# Reading side-chain changes in a minibinder for peptide deformylase

The target is bacterial peptide deformylase.

Target sequence: MALRNIYIDGDPILRKKCRPVEKFDDKLHTLLDDMHETLYKAEGVGLAAPQVGMCRRLFIMHLENEETGEEISVEAINPEIVSQKGKQRVKEGCLSCPDKWGIVTRPAHVVLKAQDRNGEWFEQSFSGLGAQCVSHENAHLDGQLFIDIVEEFFTPEEPKQRRNAPKKLKVRVKDKN

Starting binder sequence: MSKFEEILEKIRNGDLSFDEYLELRKEAEDNADNLFEKIRIMRVFRRKASKDPKFSDQFHEII

Computed backbone of the complex, before any changes:
Amino acid sequence: MALRNIYIDGDPILRKKCRPVEKFDDKLHTLLDDMHETLYKAEGVGLAAPQVGMCRRLFIMHLENEETGEEISVEAINPEIVSQKGKQRVKEGCLSCPDKWGIVTRPAHVVLKAQDRNGEWFEQSFSGLGAQCVSHENAHLDGQLFIDIVEEFFTPEEPKQRRNAPKKLKVRVKDKN
Amino acid sequence: MSKFEEILEKIRNGDLSFDEYLELRKEAEDNADNLFEKIRIMRVFRRKASKDPKFSDQFHEII
């Protein structure tokens, strides 16, 4: 596994329509493994192949099941959004658009059809952050950036501590009853 | 339960300061067997931080 460079807005690769994946081989698996490490290091939710300089129709996501806390890693190759319902106004940032944050409207629920790293088809439903991330990453494969549809840019409050998280903050456990 | 899973539970369920998170995150990374265990730590913390009213204006998910 190796870190890959993240391409930023201005690079032509971010504006290309990516090509389907035809071979589910060791090169594909190496790319995916590198993307997982790259996304982890950047602490992002999703990453599309054009963002790492590969014009291929695939993306990955690092999500968590909100009820169980179990990690949900998704590899979506040759993805297709086969259903979308509702709307949500959400805050977005993108690894390829440094220092830009904005409000966008995304579907509230999506059904994703895609292949895994072995070429096996699956369908999976997403809502909330997952639906937002599927929509955002899938748009990268057609050369679309969130800044193209942003409704309002904003500047986050500066954290007291650089990188990763605010300094000396209490993390509260919410009471349900 | 493994030491890694114990640390993850502390992150998931605790009322943590940032310094406590940094210490637990470092300890968990030293005990992680693979990248996916490290991803679990990172996701649990960032989701909790993004939902805490004291931090939600400072912590935003990078999509």
């Amino acid at each position: 596994m190796a870190l890959r460079n993240i391409y930023i807005d201005g690079d032509p690769i971010l504006r290309k329509k990516c090509r389907p994946v035809e071979k589910f081989d060791d090169k594909l698996h190496t790319l995916l493994d590198d993307m997982h490490e790259t996304l982890y290091k950047a602490e992002g939710v999703g990453l599309a192949a054009p963002q790492v300089g590969m014009c291929r129709r695939l993306f990955i996501m690092h999500l968590e099941n909100e009820e169980t806390g179990e990690e949900i890693s998704v590899e979506a190759i040759n993805p297709e959004i086969v259903s979308q319902k509702g709307k949500q106004r959400v805050k977005e940032g993108c690894l390829s658009c440094p220092d830009k944050w904005g409000i966008v409207t995304r579907p509230a629920h999506v059904v994703l059809k895609a292949q895994d790293r072995n070429g096996e088809w699956f369908e999976q439903s997403f809502s909330g952050l997952g639906a937002q991330c599927v929509s955002h990453e899938n748009a990268h494969l057609d050369g679309q950036l969130f800044i193209d549809i942003v409704e309002e840019f904003f500047t986050p409050e500066e954290p007291k501590q650089r990188r990763n998280a605010p300094k000396k903050l209490k993390v509260r456990v919410k009471d349900k009853n | 339960m493994s030491k890694f899973e114990e640390i993850l539970e502390k992150i998931r369920n605790g009322d943590l300061s940032f310094d406590e998170y940094l210490e637990l995150r470092k300890e968990a990374e030293d005990n992680a067997d693979n990248l996916f265990e490290k991803i679990r730590i990172m996701r649990v913390f960032r989701r909790k931080a993004s939902k805490d009213p004291k931090f939600s204006d400072q912590f935003h998910e990078i999509i």

All structures and binding effects described here are predicted by computation, and none has been measured in a laboratory.

## The helices and the C-terminal tail

The first candidate, K51R, presumably binds about as well as the starting design, which remains the current lead. Binder K51, in helix 3, forms a salt bridge with target E66, and arginine keeps it. Binder D57 loses some packing against target E157, at no evident cost. Either long, positive side chain seems able to serve this glutamate.

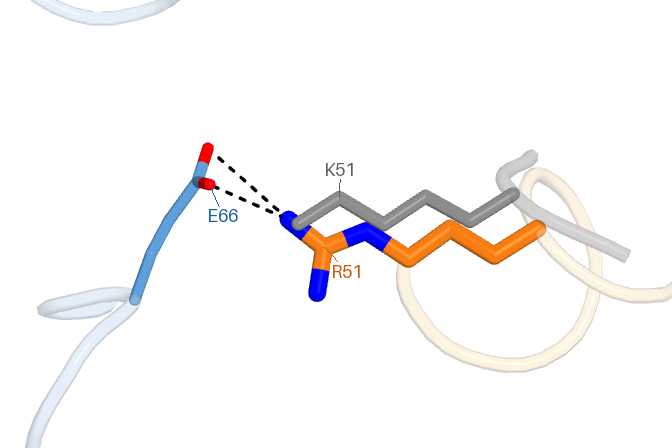
K51R beside target E66, with the old side chain gray, the new one orange and target residues blue. The close-ups each come from a single predicted structure, whose polar contacts are dashed; the text counts only contacts that most of the models share.

H60W/I62Q probably leaves the binder holding the target far less tightly. In the lead's tail, H60 rests against target K91, W101, F154 and P156, while I62 lies against target C94, L95 and W101 and shares a backbone hydrogen bond with target V45. The candidate cannot be placed reliably on the target. Tryptophan may be too bulky, or glutamine too polar for these greasy neighbours, but the two effects cannot be separated.

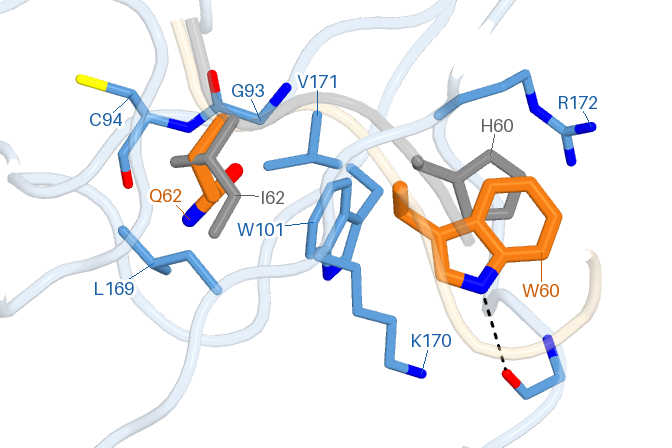
H60W/I62Q with target residues including G93, C94, W101 and E157.

With E29I, predicted binding is greatly diminished. Binder E29, in helix 2, makes a hydrogen bond to target Y40. Isoleucine has no polar side-chain group to offer and only grazes the tyrosine, and the binder shifts on the target. A polar contact here may help set its position.

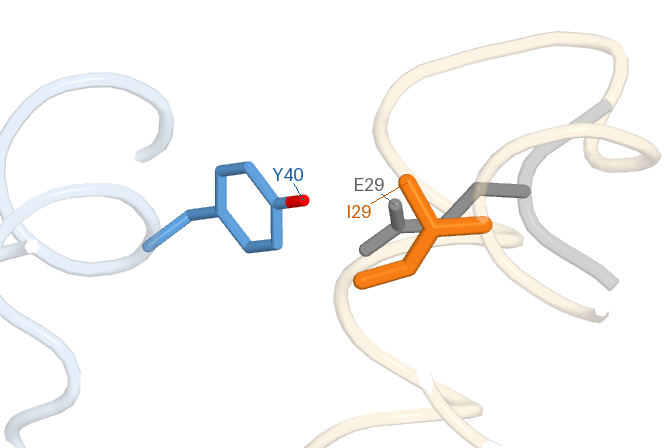
E29I beside target Y40.

By the model's reckoning, F36V/K48R is a much weaker binder than the current lead. Both positions are in helix 3. Binder F36 brushes target E71 and S73, valine brushes only E71, and position 48 has no lasting contact in either form. Binder H60 also loses target K91, but these small differences do not explain so large a drop.

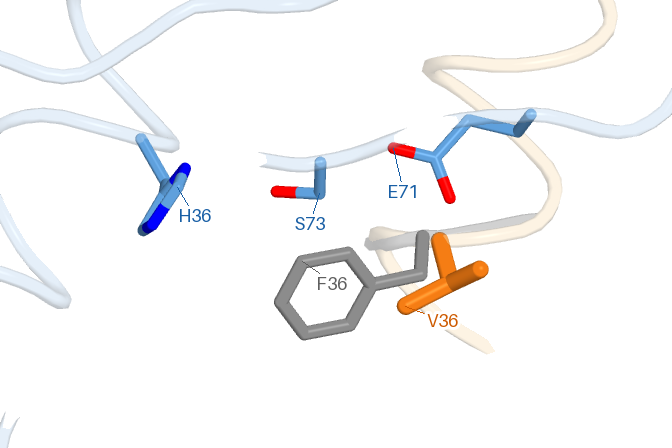
F36V with target H36, E71 and S73.

## Around target Y40 and the acidic stretch from E64 to E71

Under M42V, computed binding is better, and this candidate becomes the current lead. Valine sits in helix 3 against target Y40 and E43, just as methionine does. Elsewhere, binder R12 gains a salt bridge with target E64, while binder H60 and I62 lose contact with target K91 and W101, respectively. A short, branched side chain may fit the same surface with less flexibility to give up.

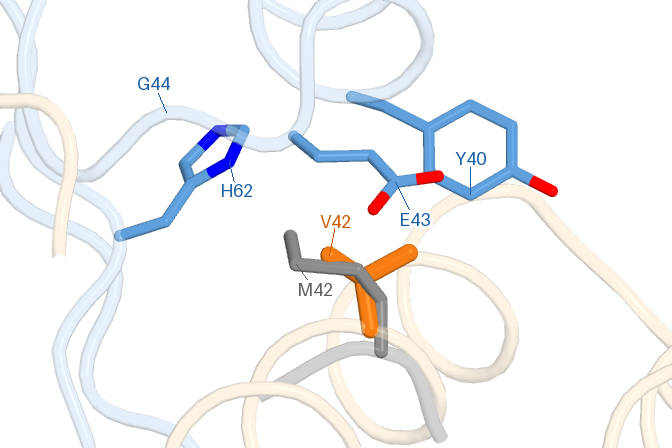
M42V with target Y40, E43, G44 and H62.

Set against the new lead, R12E is predicted to bind worse. Binder R12, in helix 1, pairs with target E64, whereas glutamate finds no stable partner. The bridge from binder K51 to target E66 also disappears, although binder R47 now reaches target E64. A negative charge is plausibly unwelcome along this acidic stretch.

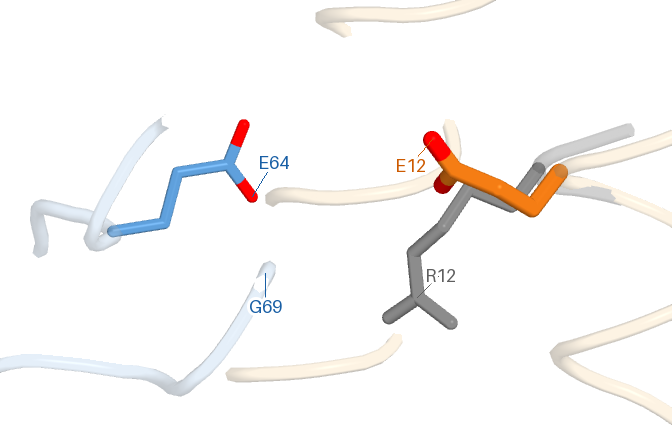
R12E with target E64 and G69.

I39S presumably makes the binder far inferior to the current lead. From helix 3, I39 spans target Y40, H62 and E71, while serine reaches only Y40. Binder R43 also loses its hydrogen bond to the backbone of target H62. The tail regains its contacts with target K91 and W101, but these apparently cannot make up for the missing hydrophobic bulk.

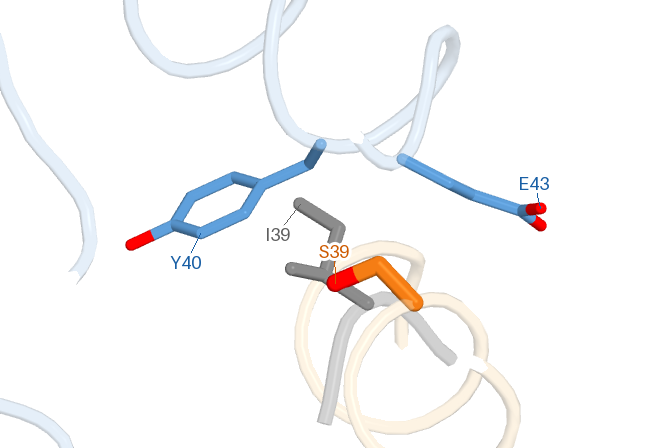
I39S with target Y40 and E43, the old binder laid onto the new pose.

K38E probably loosens binding a great deal. Binder K38, also in helix 3, lies against target Y40, and lysine's long, positively tipped chain suits an aromatic ring. Glutamate merely skims target K176 as the binder moves. Binder F36 and R43 now meet target Y40, but the bridge from binder R25 to target E43 breaks, and binder L35 leaves target M1 and H36. The charge reversal seems to unseat the whole helical face.

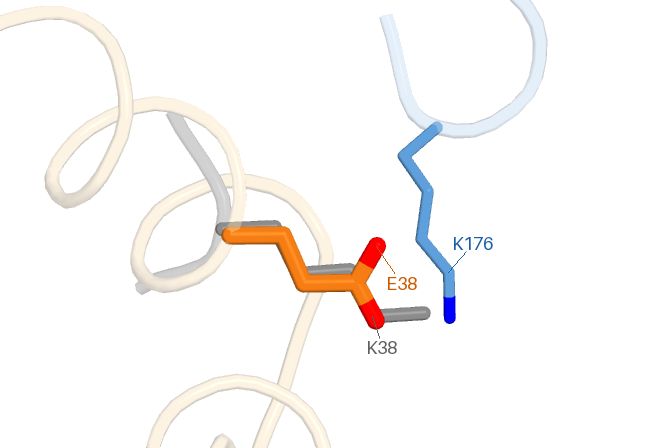
K38E with target K176, the old binder laid onto the new pose.

## The tail's pocket and the supporting helices

With I63A, modelled binding is sharply diminished. The binder's terminal isoleucine nestles among target E92, Q132, C133 and H136, and its backbone hydrogen-bonds to that of target G93. With alanine, no dependable arrangement of the complex emerges. Alanine could make the same backbone bond, so the likely loss is the side chain that fills the pocket.

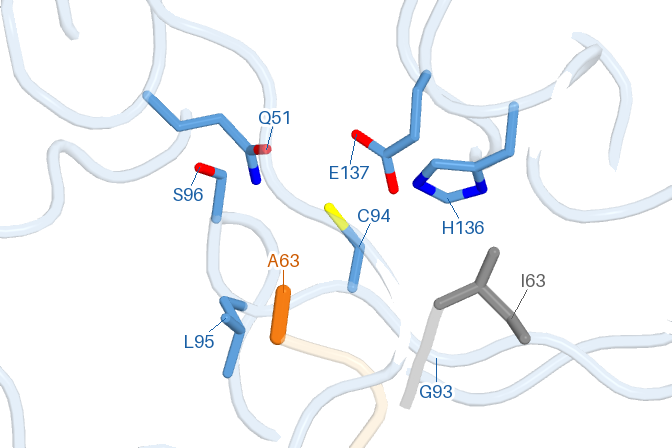
I63A laid onto the earlier design's pose, with target residues including G93, C94, L95, H136 and E137.

The model rates E29D/I39V a much weaker binder than the current lead. Binder E29 only grazes target Y40 in this lead, whereas aspartate presses against it, hydrogen-bonds to it and bridges to target K41. Binder V39 keeps isoleucine's partners, target Y40, H62 and E71. However, binder R12 and K51 lose their bridges to target E64 and E66. Those losses, or a looser fit from the smaller valine, may outweigh the local gains, though neither change can be blamed alone.

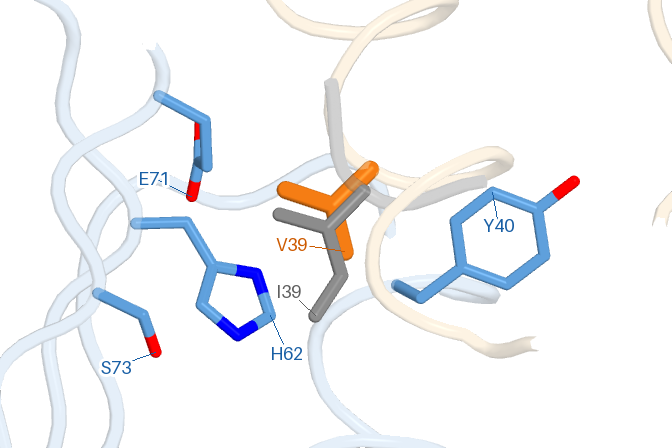
I39V with target Y40, H62, E71 and S73.

Under R46A/E61Y, binding is expected to be far worse. Binder R46, in helix 3, lies along target E43 and forms a salt bridge with it, while E61 in the tail rests on target V45. The candidate's placement is too uncertain to give new contacts. Alanine cannot keep the bridge and tyrosine may crowd the tail, so either could be responsible.

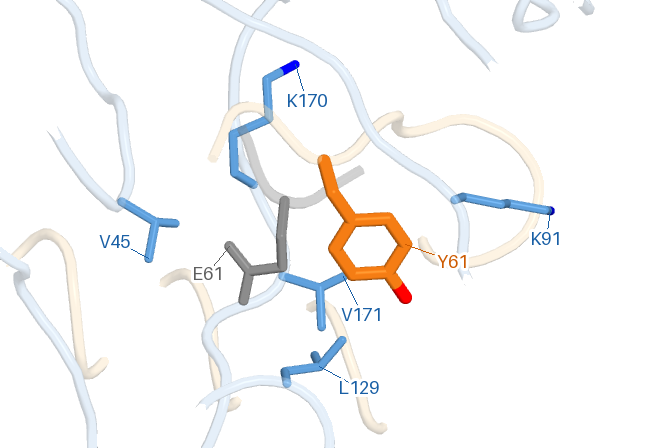
E61Y with target V45, K91, L129, K170 and V171.

Compared with the current lead, A49L/I63F is predicted to bind better, and both changes are carried forward alongside M42V. Binder F63 keeps isoleucine's contacts and adds target V45 and L129, plus a backbone hydrogen bond with target L95. Nearby, binder I62 gains target G93 and W101, and binder H60 regains target K91. In helix 3, L49 lightly touches target P166, where alanine has no regular partner. A more fully occupied pocket is an attractive explanation, but neither change is tested alone.

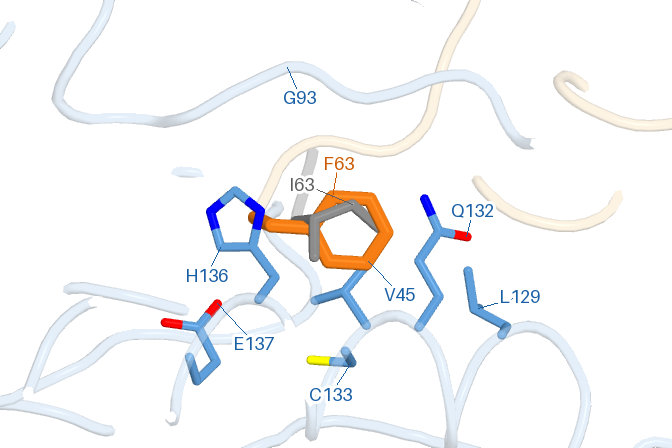
I63F with target residues including V45, G93, L129, Q132, C133 and H136.

## The margins of the interface

L49Y presumably leaves binding far inferior to that of the new lead. Leucine's light touch on target P166 disappears, and tyrosine makes no consistent contact in its place. That loss seems too small to explain the result. The larger, more polar ring might instead disturb the binder's own packing.

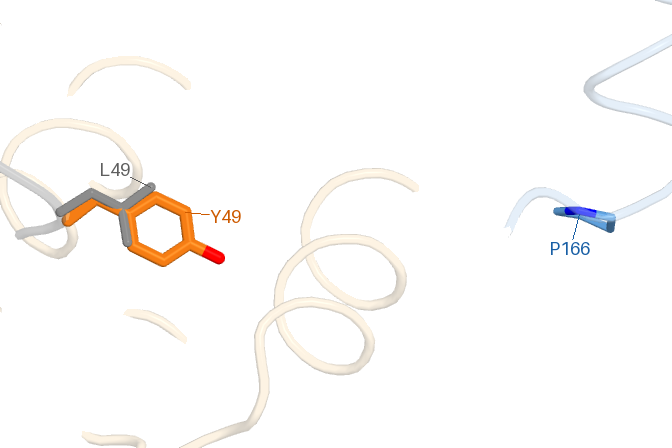
L49Y with target P166.

D19G probably leaves the binder holding on about as tightly, so the lead stays. Binder D19, in helix 2, skims target Q161 and N164, and glycine skims target A165 and P166. The aspartate side chain appears to contribute little.

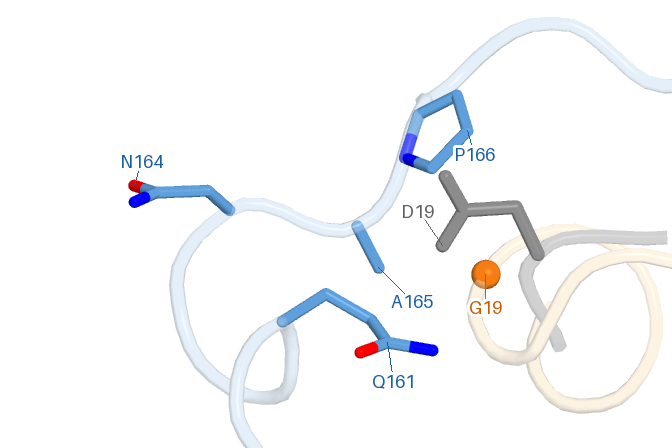
D19G with target Q161, N164, A165 and P166.

With F36A, predicted binding is roughly preserved, and the lead is unchanged. Binder F36 has only glancing contact with target E71 and S73, and alanine still brushes E71, so the ring looks dispensable. The earlier F36V/K48R drop may therefore reflect K48R or something particular to valine, although that candidate comes from a different lead.

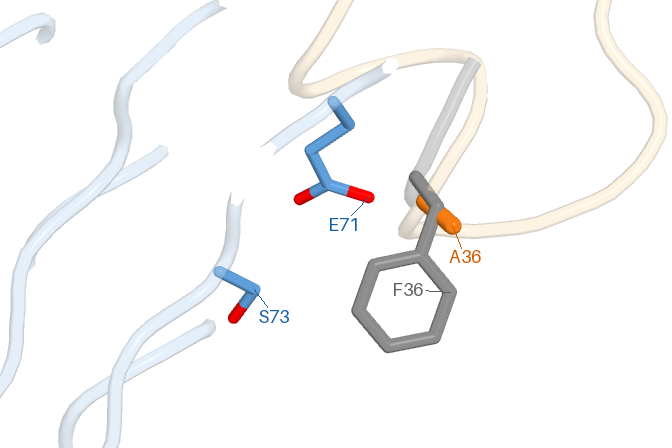
F36A with target E71 and S73.

By the model's reckoning, F36N/E61W binds much more weakly than the current lead. Binder N36 loses the faint contacts of phenylalanine, while W61 rests on target V45 and L129 as glutamate does. Binder R12 loses its links to target E64 and G69, and binder R43 trades a hydrogen bond to the backbone of target H62 for one to L63. A new bridge from binder R40 to target E71 does not compensate. The tolerance of F36A casts suspicion on the bulky tryptophan, but asparagine, which favours helices less than alanine, could also contribute.

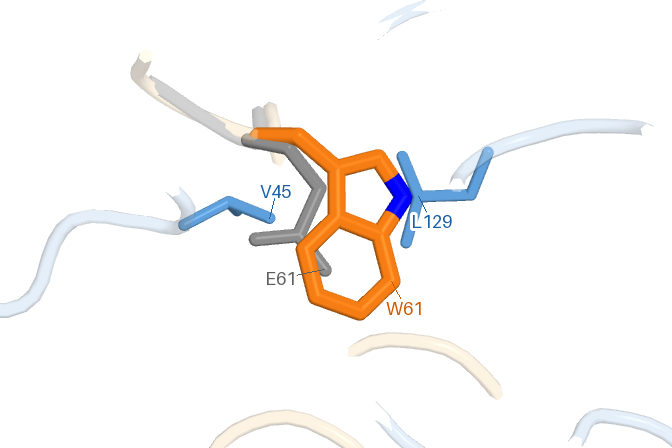
E61W with target V45 and L129.

## The whole interface

The best design in the series carries M42V/A49L/I63F and is predicted to bind far better than the start.

Its sequence: MSKFEEILEKIRNGDLSFDEYLELRKEAEDNADNLFEKIRIVRVFRRKLSKDPKFSDQFHEIF

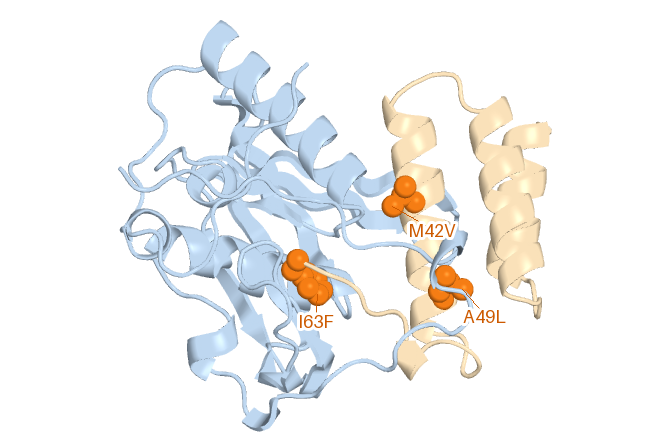
The final complex, with the target pale blue, the binder pale orange and the side chains changed by M42V/A49L/I63F as orange spheres.

The predictions favour a binder that grips this target with both its tail and helix 3. The tail wants a large hydrophobic residue at 63, phenylalanine in the best design, to fill the pocket by target L129, C133 and H136. Beside it, hydrophobic I62 meets target L95 and W101, and backbone hydrogen bonds tie the tail to target V45, G93 and L95. On helix 3, the favoured set around target Y40 is lysine at 38, isoleucine at 39 and a compact valine at 42. Positive side chains answer the target's acids: binder R12 pairs with target E64, binder R25 and R46 with target E43, and binder R47 and K51 with target E66.

Binder positions 19, 36 and 51 tolerate glycine, alanine and arginine, respectively. The predictions argue against negative charge at 12 or 38, very small side chains at 39 or 63, isoleucine at 29 and tyrosine at 49. Large aromatics at 60 or 61, glutamine at 62, alanine at 46 and arginine at 48 also deserve caution, though each appears only alongside another change.